Interviewer: A tryptophan lies on the β-sheet of our target, a thioesterase domain-containing protein from Rhodobacterales, and a 72-residue minibinder sits over it.

The target sequence is MKDTAPTPPDDSWHPVEDGGFIHHVGPIWYRETEGHPQRIGFRAADHHRNLNGVVQGGMLMTLADRGLGRIARRCHGGNPVATVNFSYDFLGAARIGRFVEVRPRIVRETGSLIWMVGEILADGELIGRAHGIWKKLKRKPET

The starting binder is SKKILIITIELEDGSTLVYFFFVDEDGNVTKIDVIVLDPDGNETKRNTQRYAPGVLVIDDLDPDDYEVVPVD

Co-folded model of the target and the binder:
Amino acid sequence: MKDTAPTPPDDSWHPVEDGGFIHHVGPIWYRETEGHPQRIGFRAADHHRNLNGVVQGGMLMTLADRGLGRIARRCHGGNPVATVNFSYDFLGAARIGRFVEVRPRIVRETGSLIWMVGEILADGELIGRAHGIWKKLKRKPET
Amino acid sequence: SKKILIITIELEDGSTLVYFFFVDEDGNVTKIDVIVLDPDGNETKRNTQRYAPGVLVIDDLDPDDYEVVPVD
């Protein structure tokens, strides 16, 4: 097995430290973008493959949900949010070896809701599009 | 009274998202229709999701961000 090379495109990308599901499908990386919401991405590797040899569609949806939801949570000051509407359009396949990233954009925010859109790019090529709405949840009491 | 709120979002590729929020007399969102229009204005996708009362309530919308259609 060879997995020593699933690296981001350059030093501007940093590891996302996330347990659970993301740990199993990762590694995932983030990049700060001046004047724009933070992006996340991953290097397409063998463990992402579907039976046709390209990245699983579910992995593309996972990246999009996480990447948009990450920004929605930041809009809510790091407090919990819940997805109430989400859609993903598959526009192209992601070949193994490409770096796949989500380019999110906040399009509306109210006291209770955040609307997000995002483009999914493989080495700069548009391969998907996502949109959704997140509900701001009350902050849990701390003990 | 019942109403439909219409929110239109332009996408970077020239496509358009059109959200229709169906709101009951108590302010609950009962249904959301989302339509994607291509740059020529043709509908390419439509999704519908229904919500039970109390699950989703719209508040604090800027009047400049939506259109209202009264439901007769």

How should we read the comparisons?

Designer: All the structures and effects on binding come from a model's predictions, and none from laboratory measurement. Each round compares an edit with the incumbent, the best design so far. The tryptophan is W115. Here, residues numbered above 72 are the target's, and the rest are the binder's.

Interviewer: We begin with D13Y, at a loop aspartate that forms a salt bridge with the target's R129. What happens?

Designer: Predicted affinity decreases sharply. The variant cannot be placed reliably on the target, so its contacts are unknown. Losing the charge may matter, or the loop may not accommodate a bulky ring.

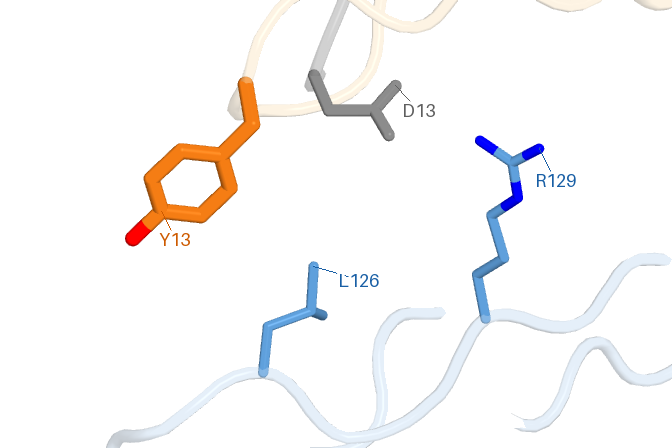
D13Y is shown near L126 and R129, with the old side chain gray, the new one orange and target residues blue. Each close-up shows one of several predicted models, with close polar atoms joined by dashes; the description keeps to bonds found in a majority of the models.

Interviewer: What about I32V, in the third strand, where isoleucine only grazes N85 and I133?

Designer: It is predicted to be tolerated, and a tie leaves the incumbent in place. Valine still brushes N85, which gains a hydrogen bond from the binder's Y51. The missing methyl group probably contributes little.

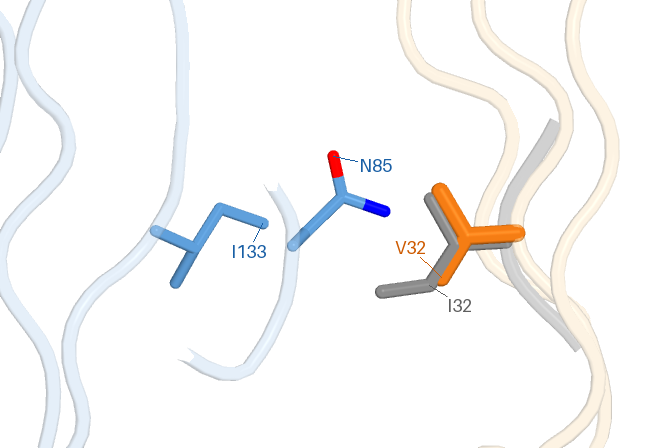
I32V is shown with the target's N85 and I133.

Interviewer: L11 in the first strand rests against V117 and R129. How does L11I fare?

Designer: Predicted affinity is essentially unchanged. Isoleucine makes only glancing contact with R105 and V117, but the binder's E12 gains a salt bridge to R105, and I7 meets R108. These may offset the looser packing.

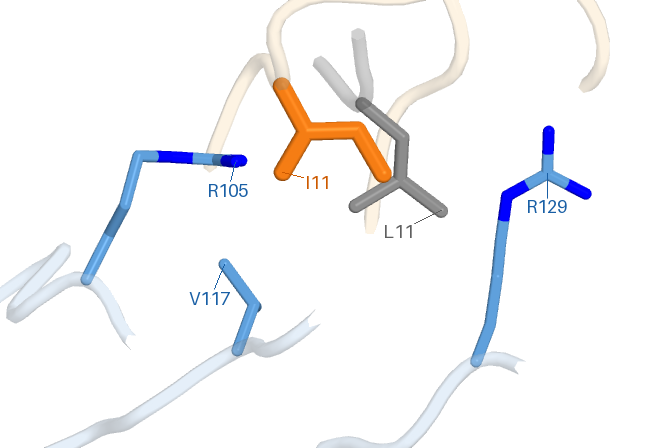
L11I appears beside the target's R105, V117 and R129.

Interviewer: F21K replaces a second-strand ring that lies against W115 and I133. What follows?

Designer: A predicted loss, with no dependable placement of the binder. The likely reason is that lysine brings a charge to a nonpolar patch, where shedding its water is costly.

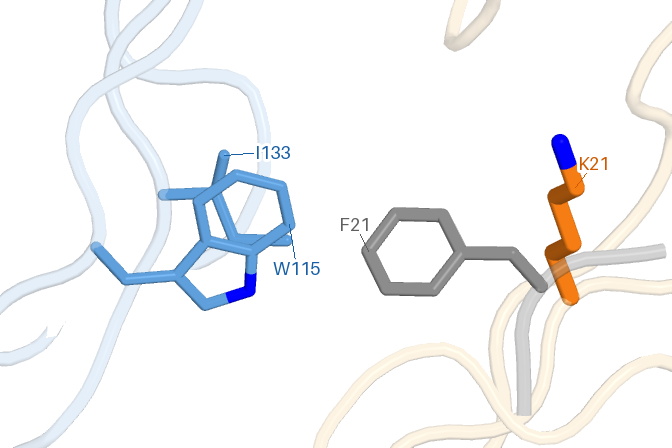
F21K is shown with the target's W115 and I133.

Interviewer: Back at the leucine touching V117 and R129, what does L11F do?

Designer: It is expected to reduce affinity. The ring keeps R129 but gives up V117, which the binder's I9 now touches. Phenylalanine may be too large to settle where leucine does.

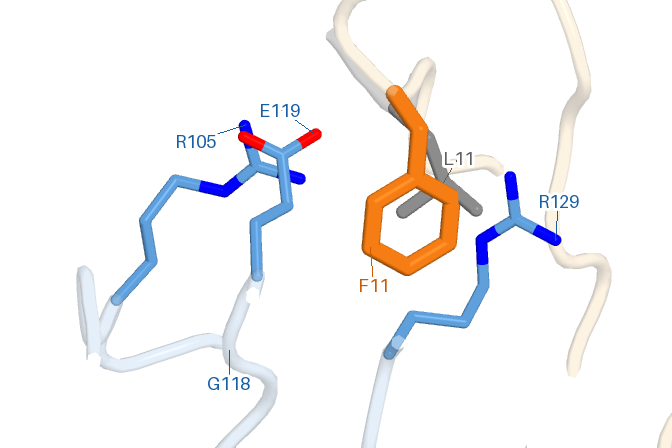
L11F is shown near the target's R105, G118, E119 and R129, with the old binder laid onto the new pose.

Interviewer: I7, also in the first strand, leans on W115. What comes of I7E?

Designer: The modelled interface holds about level. Glutamate lies against R108 instead, and the binder's D60 gains a salt bridge to K135. A positive neighbour may make the acid acceptable here.

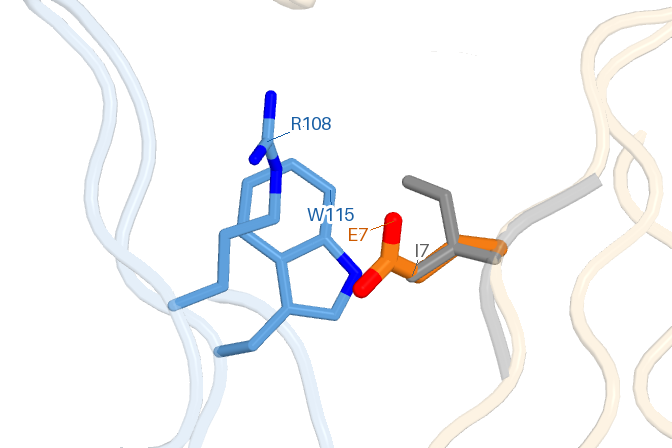
I7E appears with the target's R108 and W115.

Interviewer: And L17T, where a second-strand leucine sits against H131?

Designer: That edit is predicted to be damaging. Threonine makes no lasting contact, and L11 loses V117, although L56 picks up V84. A shorter, more polar side chain probably leaves this patch poorly covered.

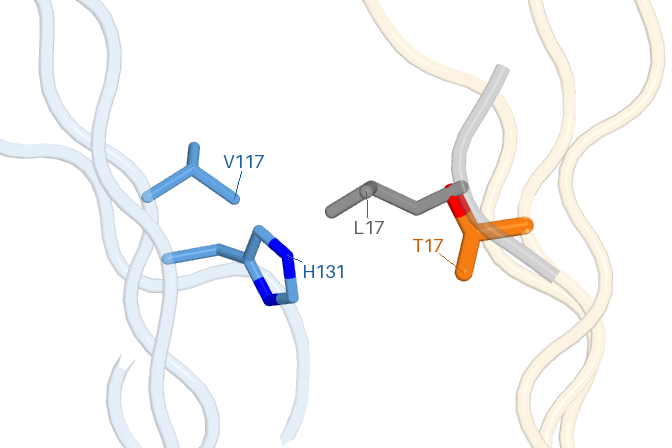
L17T is shown beside the target's V117 and H131.

Interviewer: K45 in the fourth strand hydrogen-bonds to S87 and forms a salt bridge with D89. What does K45R bring?

Designer: No appreciable change in predicted affinity. Arginine keeps the bridge and bonds to the backbone of Y88 in place of S87, which looks like an even trade. The starting design remains the incumbent.

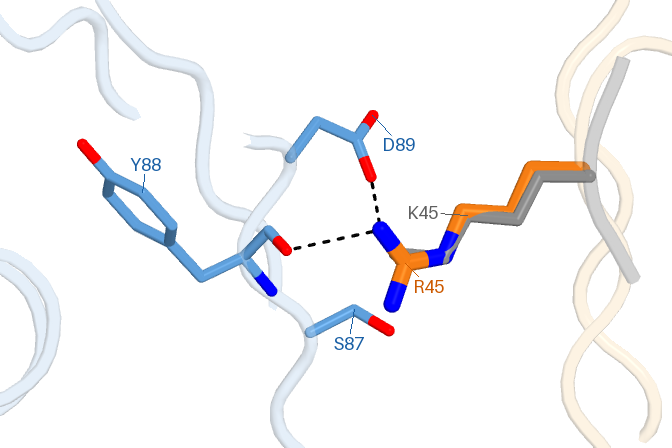
K45R is shown with the target's S87, Y88 and D89.

Interviewer: D60E lengthens a loop acid that rests on G111. What is the result?

Designer: Predicted affinity increases, and D60E is carried forward. Glutamate lies against S112 and K135 and forms a salt bridge with the lysine, probably thanks to its extra reach. Elsewhere, I9 gains R108, L11 gains V107 and Y51 bonds to N85, while D13 loses its bridge to R129, Y19 its bond to H131 and F21 its contact with I133. The benefit may therefore involve a wider adjustment.

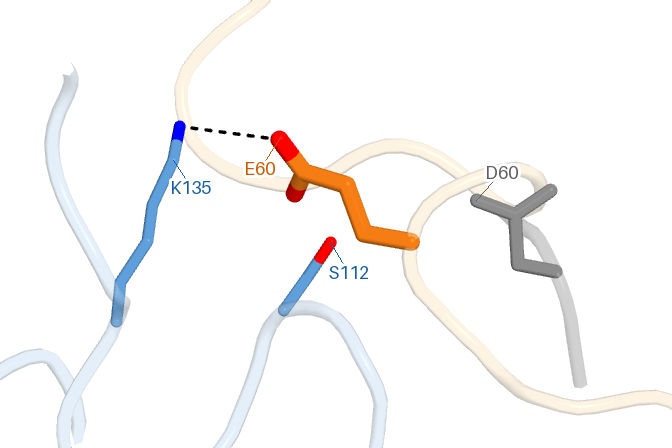
D60E is shown with the target's S112 and K135, with the old binder laid onto the new pose.

Interviewer: On this new incumbent, loop residue G54 scarcely reaches K135. How about G54Y?

Designer: The modelled interface deteriorates. Tyrosine hardly reaches K135 either, so the contacts do not explain it. Perhaps the loop needs backbone angles that glycine adopts more easily.

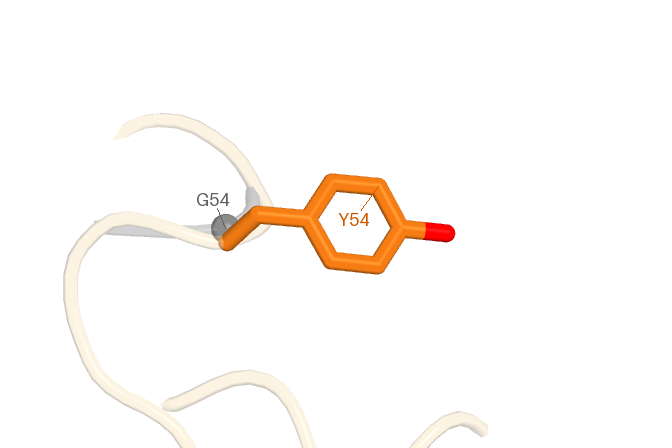
G54Y is shown with no target residue close enough to draw.

Interviewer: Y51 in the fourth strand covers V84 and hydrogen-bonds to its backbone and to N85. What happens with Y51N?

Designer: It is predicted to be tolerated, but is not kept. Asparagine has no steady partner, yet the binder's Q49 takes up bonding to N85 and F21 regains I133, which may compensate.

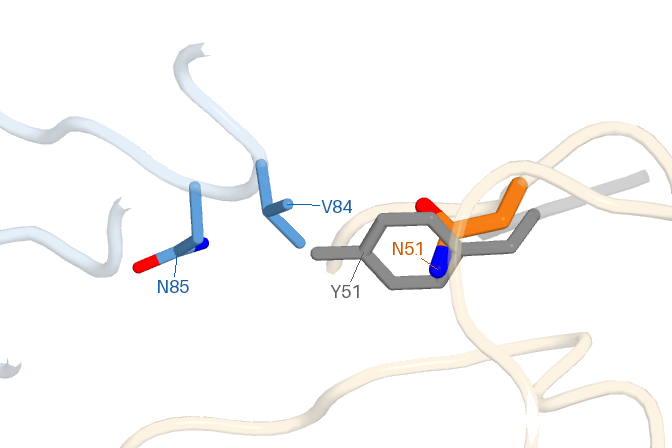
Y51N appears beside the target's V84 and N85.

Interviewer: Along that strand, N47 hydrogen-bonds to S87. And N47G?

Designer: Predicted affinity stays about where it is. Glycine makes no persistent contact, suggesting that the bond is worth little, perhaps because water can replace it.

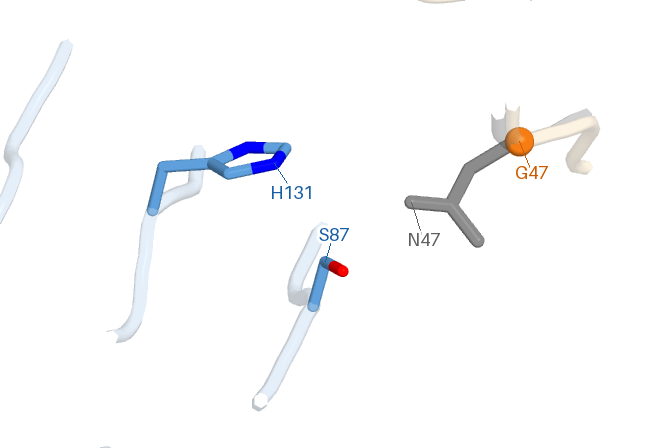
N47G is shown with the target's S87 and H131.

Interviewer: I9 in the first strand now touches V107, R108 and W115. What does I9V do?

Designer: It brings a predicted loss. Valine retains only V107, and L11 loses its own contact with that residue. The smaller side chain seems unable to span the patch.

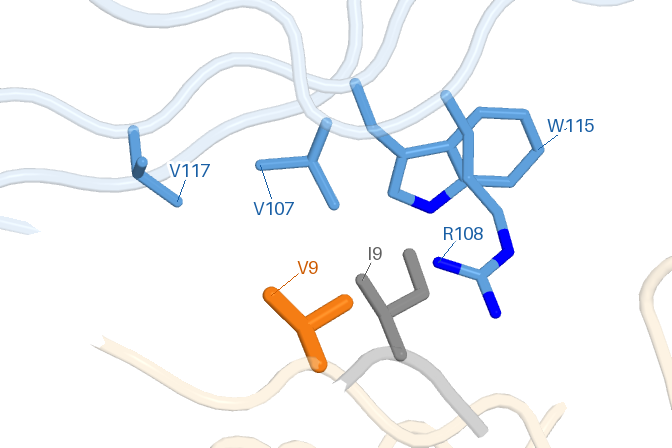
I9V is shown among the target's V107, R108, W115 and V117.

Interviewer: T44V changes a fourth-strand residue with no regular target contact. Does it register?

Designer: The modelled interface is much the same. Valine does not engage the target either, which is presumably why.

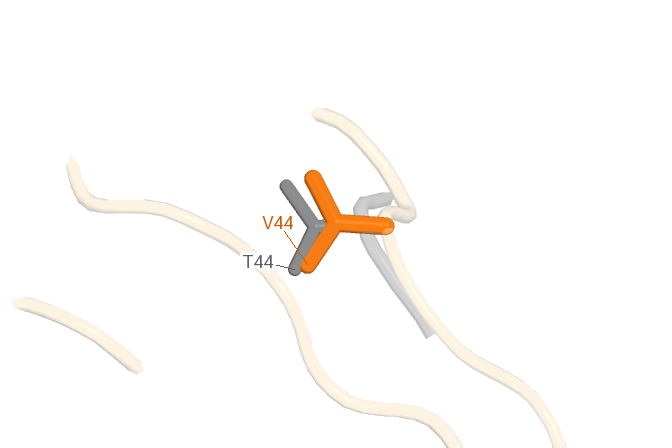
T44V is shown with no target residue near enough to include.

Interviewer: With D60E present, L11 sits on V107 and V117. How does L11F fare in this setting?

Designer: Again, predicted affinity decreases. The ring touches V117 but not V107, and I9 loses R108 and W115. New contacts elsewhere, including a backbone bond from E60 to T110, apparently do not make up for that. Extra bulk here may disturb the neighbouring packing.

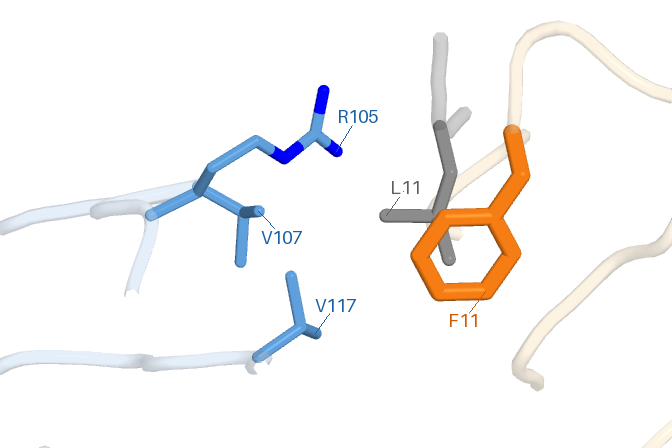
L11F appears with the target's R105, V107 and V117.

Interviewer: K45 currently bonds to S87 and H131 and pairs with the charge of D89. What about K45S?

Designer: The edit is predicted to be advantageous, and joins D60E in the incumbent. Serine hydrogen-bonds to D89, N47 settles against S87, and Q49 meets N85 while moving its bond from the backbone of V84 to that of F86. Since arginine makes no difference earlier, a short side chain may help by letting this strand fit more closely.

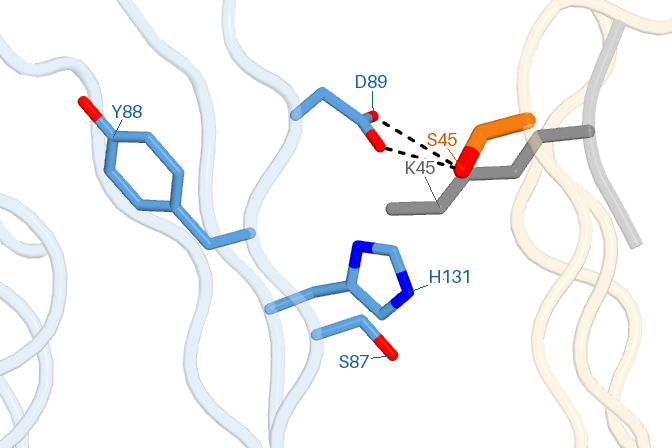
K45S is shown with the target's S87, Y88, D89 and H131.

Interviewer: Loop residue D65 has a salt bridge with R108. What follows from D65N?

Designer: Neither a predicted gain nor a loss, so aspartate stays. Asparagine only skims R108, and the binder's T8 loses its backbone bond there. A new salt bridge from E12 to R103 may balance that.

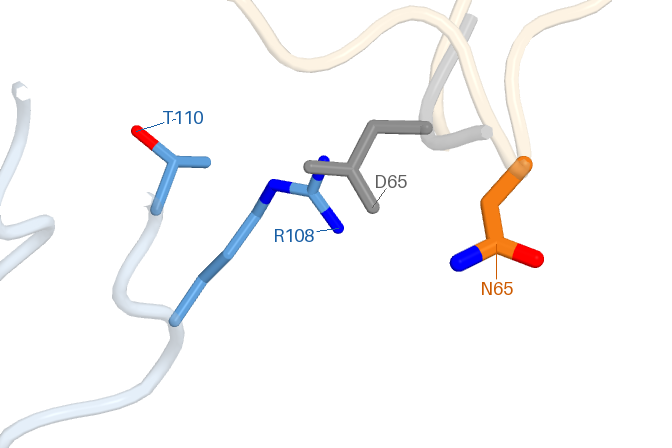
D65N appears beside the target's R108 and T110.

Interviewer: I9Q puts glutamine where isoleucine meets V107, R108 and W115. How does it compare?

Designer: It is expected to reduce affinity. Glutamine touches V107 and R108, hydrogen-bonding to the backbone of the former and to the latter, but leaves W115. Those bonds probably cannot repay the lost nonpolar packing.

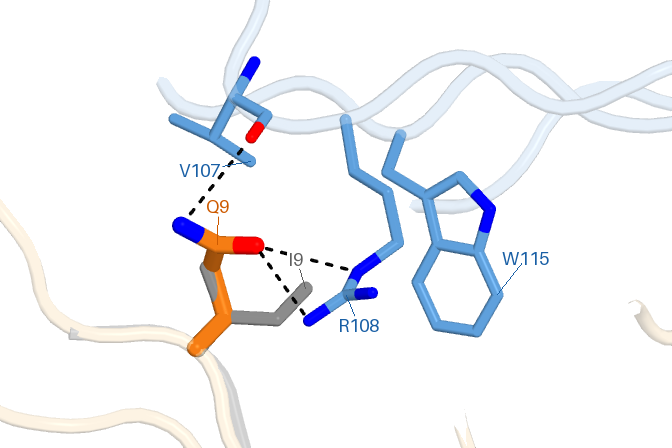
I9Q is shown with the target's V107, R108 and W115.

Interviewer: And I9F, replacing the same isoleucine against V107, R108 and W115?

Designer: The modelled interface improves, and the edit is kept. Phenylalanine retains all those partners. F21 regains I133, and D13 recovers its bridge to R129, though near the like-charged E119, while T8 loses its backbone bond to R108. Taken with valine and glutamine, this suggests that a larger hydrophobic surface fills the patch better.

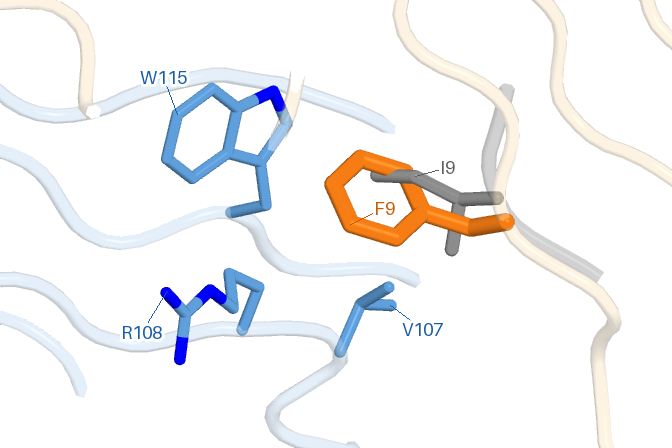
I9F is shown with the target's V107, R108 and W115.

Interviewer: Which design comes out best overall?

Designer: The one carrying I9F/K45S/D60E, which has a confidently modelled interface and a large predicted gain over the start.

Its sequence is SKKILIITFELEDGSTLVYFFFVDEDGNVTKIDVIVLDPDGNETSRNTQRYAPGVLVIDELDPDDYEVVPVD

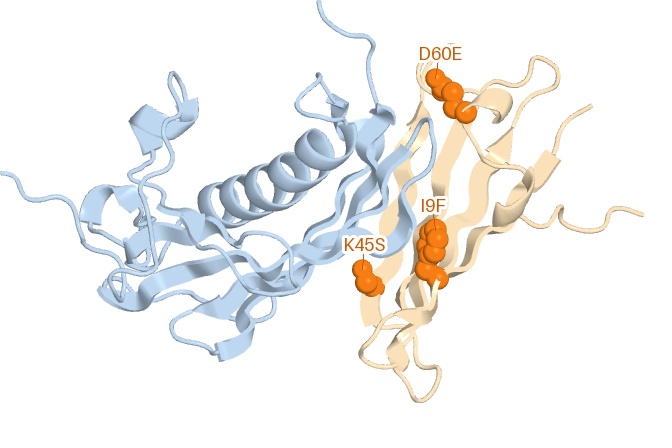
The whole final complex is shown with the target pale blue, the binder pale orange and the side chains of I9F/K45S/D60E as orange spheres.

Interviewer: So what does this target want from a binder?

Designer: The predictions favor a hydrophobic face over the target's V107, W115, V117, H131 and I133. On the binder, that means phenylalanine at 9 and 21, leucine at 17, and leucine or isoleucine at 11. Y19 also covers W115 and I133, though no edit tests it. Size preferences are local, since the ring that suits position 9 is a predicted liability at 11.

Around that face, they favor glutamate at 60, long enough to reach K135, and a small polar serine at 45 facing D89. Positions 7, 32, 44, 47, 51 and 65 each tolerate the substitution tried, so a visible contact is not necessarily an essential one. The changes they disfavor are smaller or polar side chains at 9 and 17, lysine at 21, and tyrosine in place of the loop residues D13 and G54.